Interviewer: What is the target, and where does the binder sit?

Designer: It is subunit 18 of Mediator, the RNA polymerase II coactivator complex, from Caenorhabditis elegans. A 64-residue minibinder is modelled against its beta sheet and a neighbouring helix. Every structure and every gain or loss in binding here is computed, with no measurement to confirm it.

Interviewer: The target sequence is: MDNLVDIDEDGTQEKLSVNSTPYQTQECVLYGSIFAKNVPDLERRLAGLCDPGCEEFFEHEMSFSLRSSGIMDIKTDIKLRRRFRTEHRIQNYWQLKYIGVPEPDQKCPTIVRKEISSLVHSQDMMTYAKSLGLRMDYEYMTQGKLWTKGNIKILHSILTSTSRAGTYDSNSIKSVSDSALVEISISLPESAEYMPAAKSLRDFADQLMPLVNMEKVDYWKKMFPAQAAPRR

The starting binder is: NMTVYEFLMMLLALFERYLEANPELRETAHFRVTLVGKNGPFTVEFTKDLEKARRRIEELGRSQ

Folding the sequences together gives this model.
Amino acid sequence: MDNLVDIDEDGTQEKLSVNSTPYQTQECVLYGSIFAKNVPDLERRLAGLCDPGCEEFFEHEMSFSLRSSGIMDIKTDIKLRRRFRTEHRIQNYWQLKYIGVPEPDQKCPTIVRKEISSLVHSQDMMTYAKSLGLRMDYEYMTQGKLWTKGNIKILHSILTSTSRAGTYDSNSIKSVSDSALVEISISLPESAEYMPAAKSLRDFADQLMPLVNMEKVDYWKKMFPAQAAPRR
Amino acid sequence: NMTVYEFLMMLLALFERYLEANPELRETAHFRVTLVGKNGPFTVEFTKDLEKARRRIEELGRSQ
């Protein structure tokens, strides 16, 4: 689930008069984790801080790495997601997202990275993904809730794994940990100055303490490093 | 960092490999890729007519 499906909030300043790429955005992001048993406390805090309401989600997510020319120095993340809601219908819509290399700005309090997000309608996305020569880094089901506060998106989710790729029946799905992942983000036009949004996101993140400590560390990459070292 | 053009061309190249790996699907394979941005959606259809898709992607680069 991604609030980039539609209109995002822009920076509103004169910097938007520079011709920005209309289909590429940048994202300020912070990550944290919380014991799953403490998620209800987090939800009470979010209910007080966020816009009214939240959306439950249950998604299948795969992450792939593109290795340019056998060189391991530049990694490109491709994420493929779908929401699986209807027991009586096969869902043929997928979110396909490219995640760029984070900005190396050590003064920025959040991760900032470029994204390209697309919707793909296909009857055979799994075969397409598997025939591509991309290396799968992980495959998980994520289940949780999406909250919003203005232009801030807040996700908390638990992760379950499957013992077999592409299989979602209850016999093949296992819980990964006792923790829930928390992710908060702001999307911006590619050419917008990101520091004001990053500071705003940091300020919001601090209101979640001490329930969760939001960090400038991509927990997905920390949990599942892309195995950059060659096999020997 | 990858541009939008490079991203779509990568997806098209991968679709070509998909057709090569699955020749029985060549006549019916159809992937619709839509980017969403402030200027509205951009959609390209991937079918066996790879050149049509390539021309559509190149329209994005020419609309500067």

How do they meet?

Designer: The binder's first helix lies across target Leu96, Tyr98, Ile116 and Tyr128, while its first strand pairs with the backbone of target Leu119 and His121. Each step modifies the best design so far, the incumbent, and is compared with it.

Interviewer: What does F31G+F42Y do?

Designer: Predicted affinity decreases sharply, so the start remains the incumbent. Binder Phe31, on the first strand, rests against target Ser122, Met125 and Tyr128, and glycine has no side chain to fill that space. Position 42 keeps its contact with target Tyr23, making F31G the likelier cause.

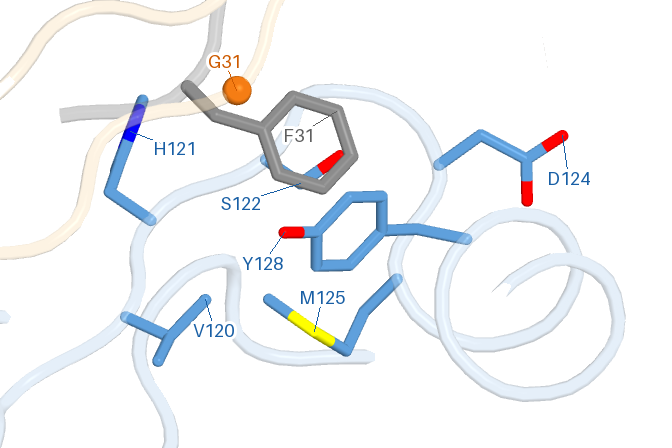
F31G near target Ser122, Met125 and Tyr128, with the old side chain gray, the new residue orange and target residues blue. These views use one predicted model apiece and draw its polar contacts as dashes; the text follows the consensus of the predictions, so the two can differ.

Interviewer: And L14Y+R17T+H30T?

Designer: It comes out slightly ahead in the prediction and becomes the incumbent. On the first helix, Tyr14 touches target Leu66 and Leu132, where leucine touched Tyr128 and Leu132. Binder positions 17 and 30 only graze the target before and after. The larger ring may suit this hydrophobic patch, but its effect isn't isolated.

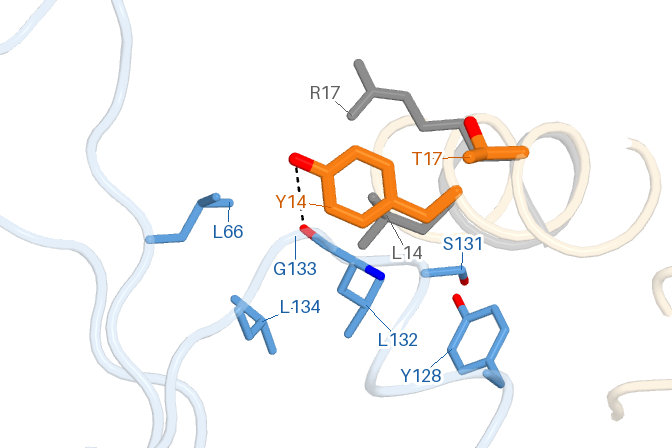
L14Y and R17T near target Leu66, Tyr128, Ser131 and Leu132.

Interviewer: What about N1F+V36M?

Designer: That is expected to hurt, and is dropped. The binder's terminal Asn1 hydrogen-bonds to the backbone of target Val101; phenylalanine trades that for packing around target Tyr98 and Ile116. Binder Met36 adds a backbone bond to target Tyr23, but the pose shifts and binder Tyr14 leaves target Leu66.

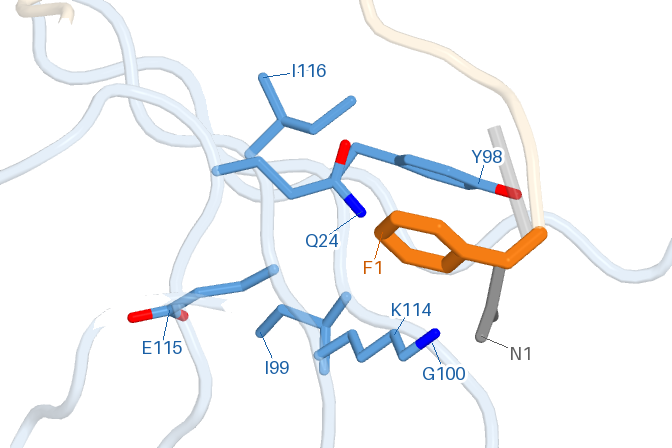
N1F near target Gln24, Tyr98, Lys114 and Ile116.

Interviewer: How does F31V+V36E fare?

Designer: Predicted affinity is about unchanged, so the incumbent stays. The smaller Val31 retains only target Tyr128. Where binder Val36 made little contact, Glu36 hydrogen-bonds to target Ser20 and Tyr23 in a shifted pose, though near the like charge of target Glu9. Gains and losses may cancel.

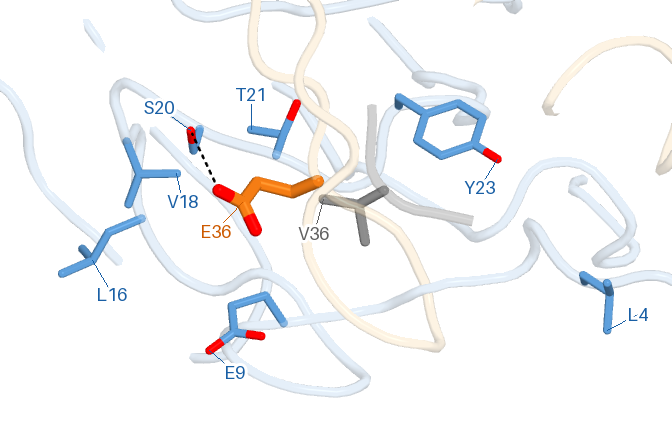
V36E near target Glu9, Ser20 and Tyr23.

Interviewer: What happens with L11F+L35H?

Designer: It falls far behind in the prediction. Binder Phe11 still meets target Leu96, but packs against Tyr128 in place of a backbone bond. His35 exchanges leucine's packing on target Tyr23 and Ser118 for a bond to Ser117's backbone. The binder shifts, perhaps because the rings fit poorly where leucines sat.

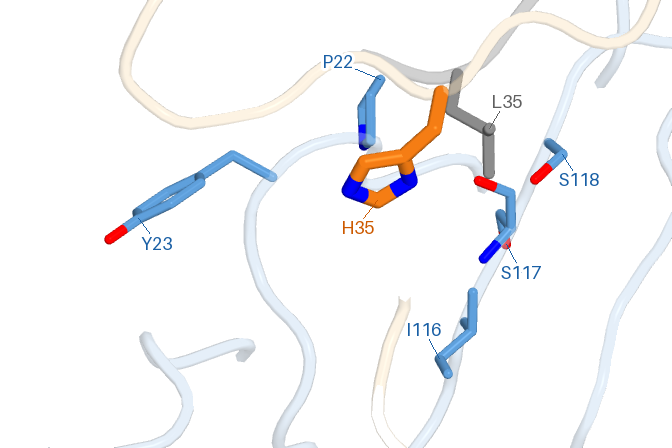
L35H near target Tyr23, Ser117 and Ser118.

Interviewer: And M2N+F15V?

Designer: Predicted affinity decreases greatly. Binder Met2 lies against target Tyr98 and bonds to it through the backbone, whereas Asn2 finds no lasting partner. In the helix, Val15 loses phenylalanine's contact with target Tyr128. Either hydrophobic loss could matter.

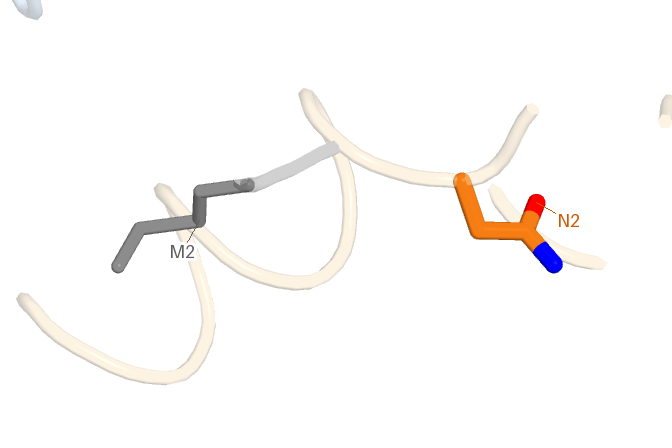
M2N, with the old binder laid onto the new pose and no target residue close enough to draw.

Interviewer: What comes of Y14L+V36E+G37S?

Designer: It draws level in the prediction and isn't kept. Binder Leu14 holds target Leu66 but releases Leu132. Glu36 gains hydrogen bonds to target Met1 and Pro22 as the pose moves, while loop position 37 goes from marginal contact to nothing steady.

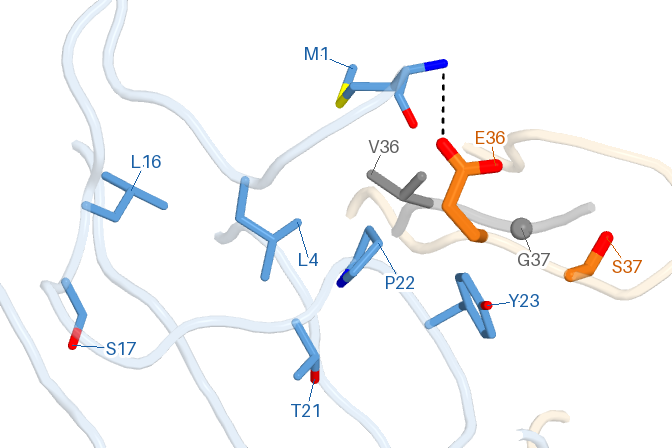
V36E and G37S near target Met1, Pro22 and Tyr23.

Interviewer: How about M2L+T30L?

Designer: Predicted affinity hardly moves, and the incumbent stands. Binder Leu2 preserves the packing and backbone bond to target Tyr98 and adds Asp73, suggesting another hydrophobic side chain can replace methionine. Binder position 30 stays at the fringe.

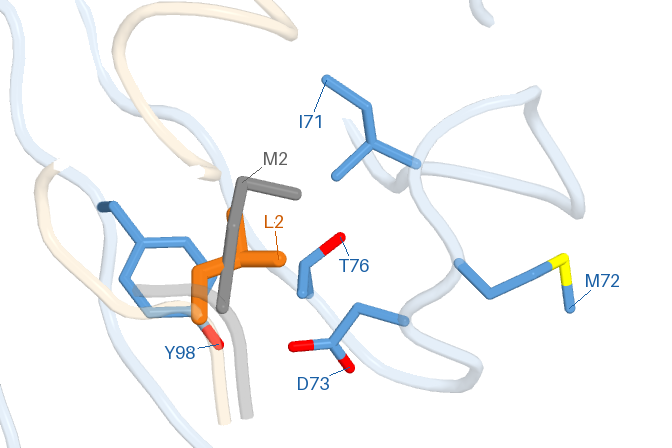
M2L near target Asp73 and Tyr98.

Interviewer: What does L11S+Y18L do?

Designer: This step is expected to hurt badly. Binder Ser11 hydrogen-bonds to target Tyr128 but gives up Leu96. Binder Tyr18 bonds to target Asp124 and lies against Thr127 and Tyr128; leucine, lacking both ring and hydroxyl, only brushes that helix. Both substitutions thin the binder's helical face.

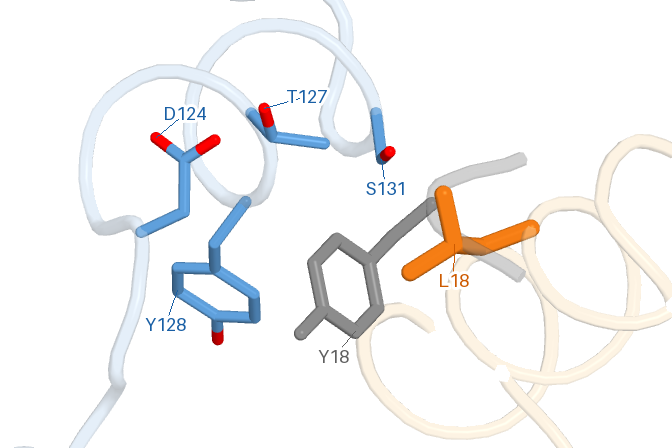
Y18L near target Asp124, Thr127, Tyr128 and Ser131.

Interviewer: And V4D+G37T?

Designer: Predicted affinity increases, giving a new incumbent. Near the start of the binder's helix, Val4 packed against target Tyr23, Gln24 and Ile116. Asp4 instead hydrogen-bonds to that tyrosine, a natural partner for a carboxylate. Binder Thr37 makes scant contact. The new bond may explain the gain, though the pose also shifts and binder Met10 meets target Ile78.

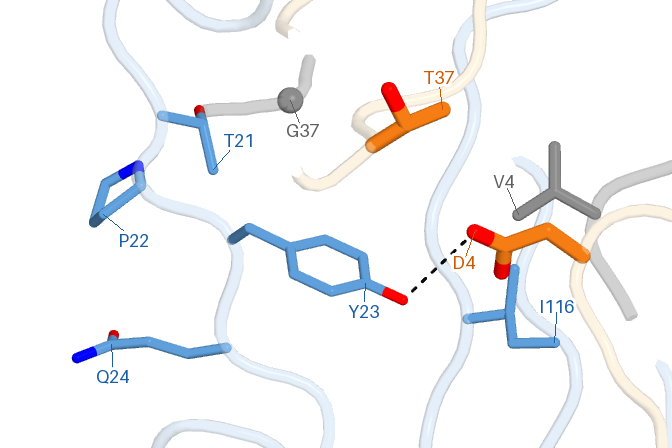
V4D and G37T near target Tyr23, Gln24 and Ile116.

Interviewer: Where does F31V+T37M land?

Designer: Behind the incumbent in the prediction. Binder Val31 keeps target Tyr128 but loses Val120, Ser122 and Met125, and Met37 remains peripheral. Lost aromatic packing is the likely cost, which Glu36 may have offset when F31V appeared earlier.

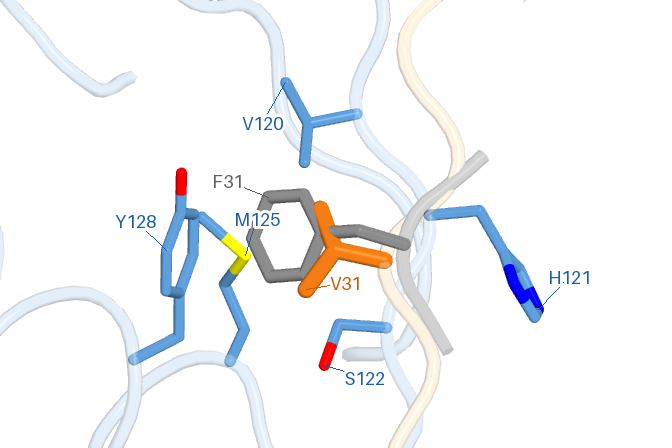
F31V near target Val120, Ser122, Met125 and Tyr128.

Interviewer: What about D4Y+F7M+L35F?

Designer: Predicted affinity decreases. Binder Tyr4 replaces the hydrogen bond to target Tyr23 with packing. The helix's Phe7 spans target Leu96, Tyr98 and Ile116, while methionine reaches only Ile116. Binder Phe35 gains contact with target Ser118, apparently without making up the difference.

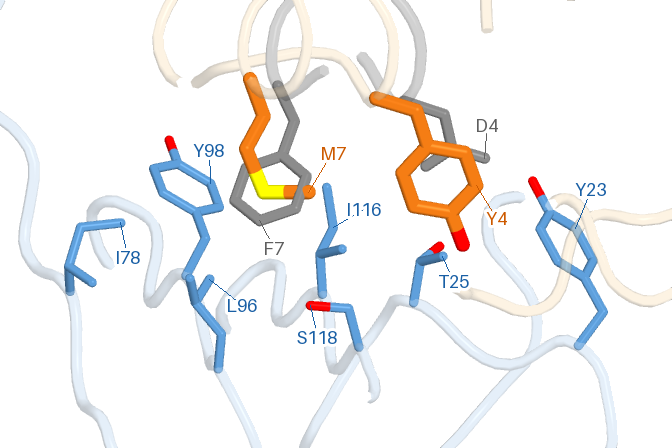
F7M and D4Y near target Tyr23, Leu96, Tyr98 and Ile116.

Interviewer: And N1Y+T17S+A21Y?

Designer: It comes out far behind in the prediction, with no reliable placement of the binder. Replacing Asn1 removes the side chain that bonds to target Val101, while binder positions 17 and 21 had no stable contacts to lose. Without a trustworthy structure, the cause stays open.

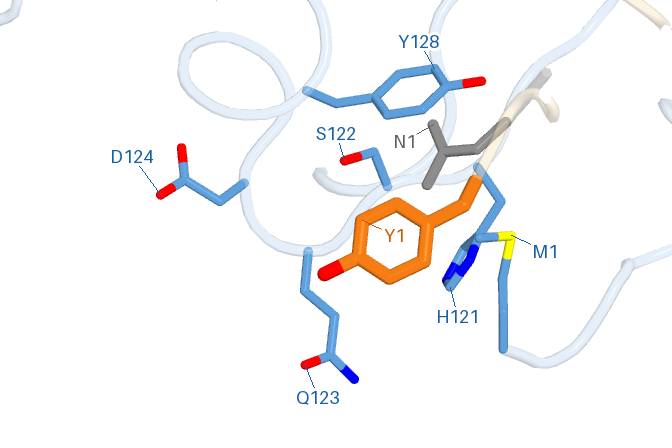
N1Y, with the old binder laid onto the new pose, near target His121, Asp124 and Tyr128.

Interviewer: How does M2W+M10T+V36T fare?

Designer: It is expected to hurt. Binder Trp2 keeps target Tyr98 and spreads onto Arg67, Ser68 and Ile78. Thr10 leaves target Ile78 to bond with Ser69, and Thr36 bonds to target Thr21. Binder Tyr18 also loses its bond to target Asp124. The added polar contacts may not repay the loss of Met10's packing.

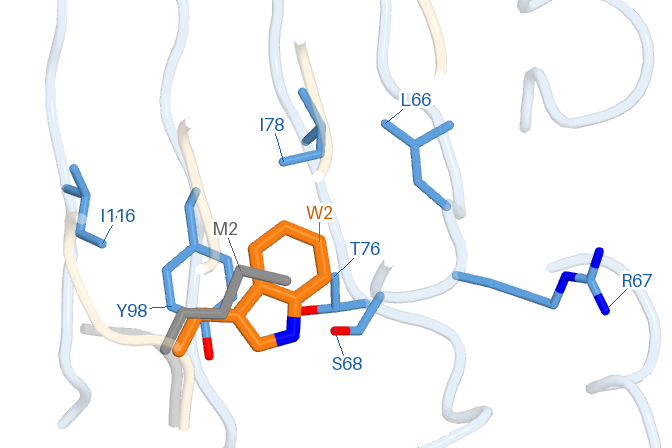
M2W near target Arg67, Ser68, Ile78 and Tyr98.

Interviewer: What happens with M10N+T37L?

Designer: Predicted affinity decreases. Binder position 10 moves from target Ile78 to Ile71 and Met72, while Leu37 only skims target Tyr23. Hydrogen bonds to target Val101 and Asp124 disappear too. A polar amide probably suits these hydrophobic neighbours less well than methionine.

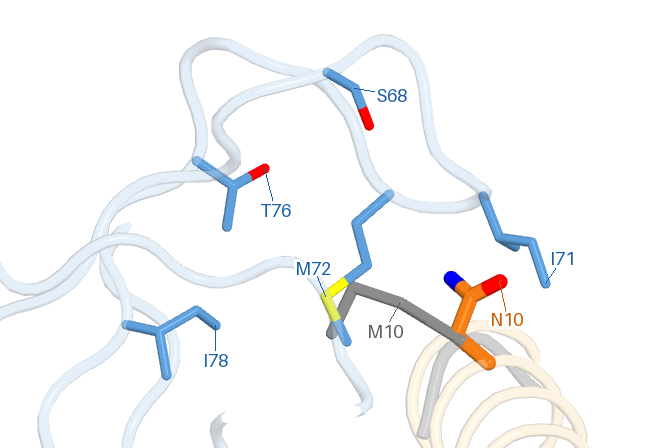
M10N near target Ile71, Met72 and Ile78.

Interviewer: And Y14F+F15V+F31I?

Designer: That is expected to hurt severely, and no dependable pose emerges. All three original binder rings touch target Tyr128 in the incumbent. Swapping two for smaller branched side chains plausibly dismantles that cluster, though their shares can't be separated.

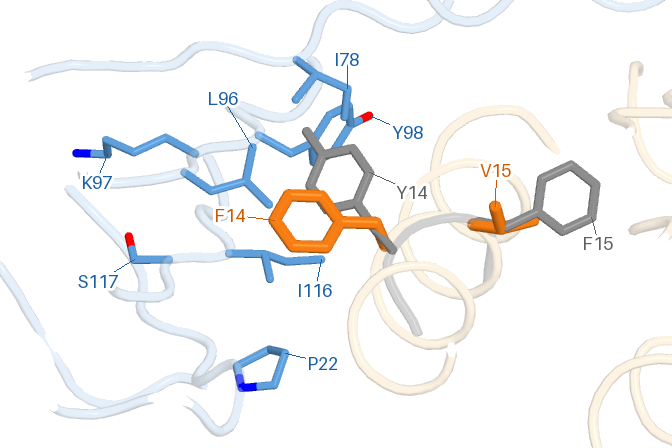
Y14F and F15V, with the old binder laid onto the new pose, near target Leu96, Tyr98 and Ile116.

Interviewer: What does D4V+L35N do?

Designer: It comes out behind in the prediction. Binder Val4 touches target Gln24 and Ile116 but lacks the bond to Tyr23. Asn35 bonds to target Ser117 and Ser118, which leucine only grazes in the incumbent. This fits a preference for Asp4, although stripping water from asparagine could also cost something.

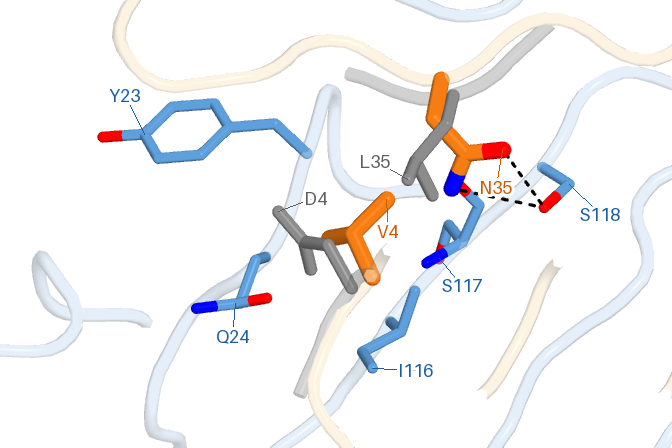
L35N and D4V near target Tyr23, Ile116, Ser117 and Ser118.

Interviewer: How about N39H+L60F?

Designer: Predicted affinity increases, and both are kept. Neither binder position, 39 in a loop or 60 in the second helix, holds a steady target contact before or after. Elsewhere, binder Tyr14 gains target Leu134 and binder Tyr18 gains target Ser131. The effect may be indirect; the contacts don't settle it.

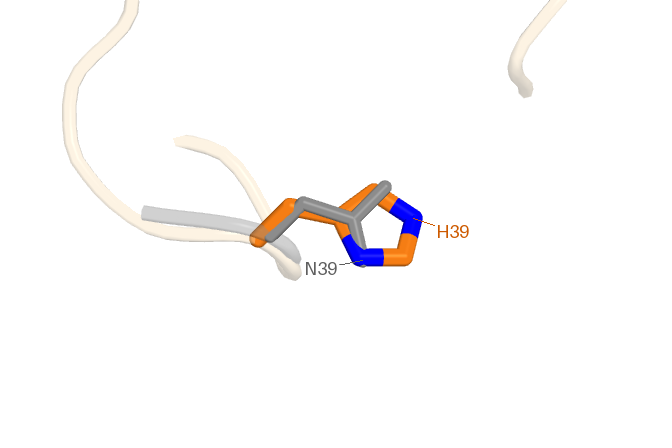
N39H, with no target residue close enough to draw.

Interviewer: Which design is best overall?

Designer: The one carrying V4D+L14Y+R17T+H30T+G37T+N39H+L60F. It comes out far ahead of the start in the prediction, with a confidently modelled interface. Its sequence is: NMTDYEFLMMLLAYFETYLEANPELRETATFRVTLVTKHGPFTVEFTKDLEKARRRIEEFGRSQ

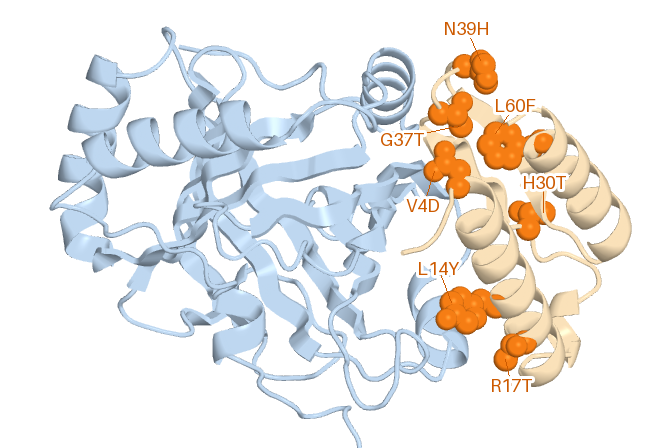
The final complex, with the target pale blue, the binder pale orange and side chains that differ from the start as orange spheres.

Interviewer: What does this target want from a binder?

Designer: The predictions favor aromatic residues at binder positions 15, 18 and 31 around target Tyr128, with tyrosine or leucine at 14. They favor hydrophobic Phe7, Met10 and Leu11 over the patch formed by target Ile78, Leu96 and Tyr98, and methionine or leucine at binder position 2.

The preferred polar contacts are binder Asn1 to target Val101, binder Asp4 to target Tyr23, and backbone pairing from binder positions 32, 34 and 36 to target His121, Leu119 and Ser117.

Because substitutions came in groups, these preferences are inferences. With that caution, the predictions argue against shrinking the rings at binder positions 7, 15, 18 and 31, making 10 or 11 polar, putting a ring at 1, or replacing Leu35, even when the replacement adds contacts.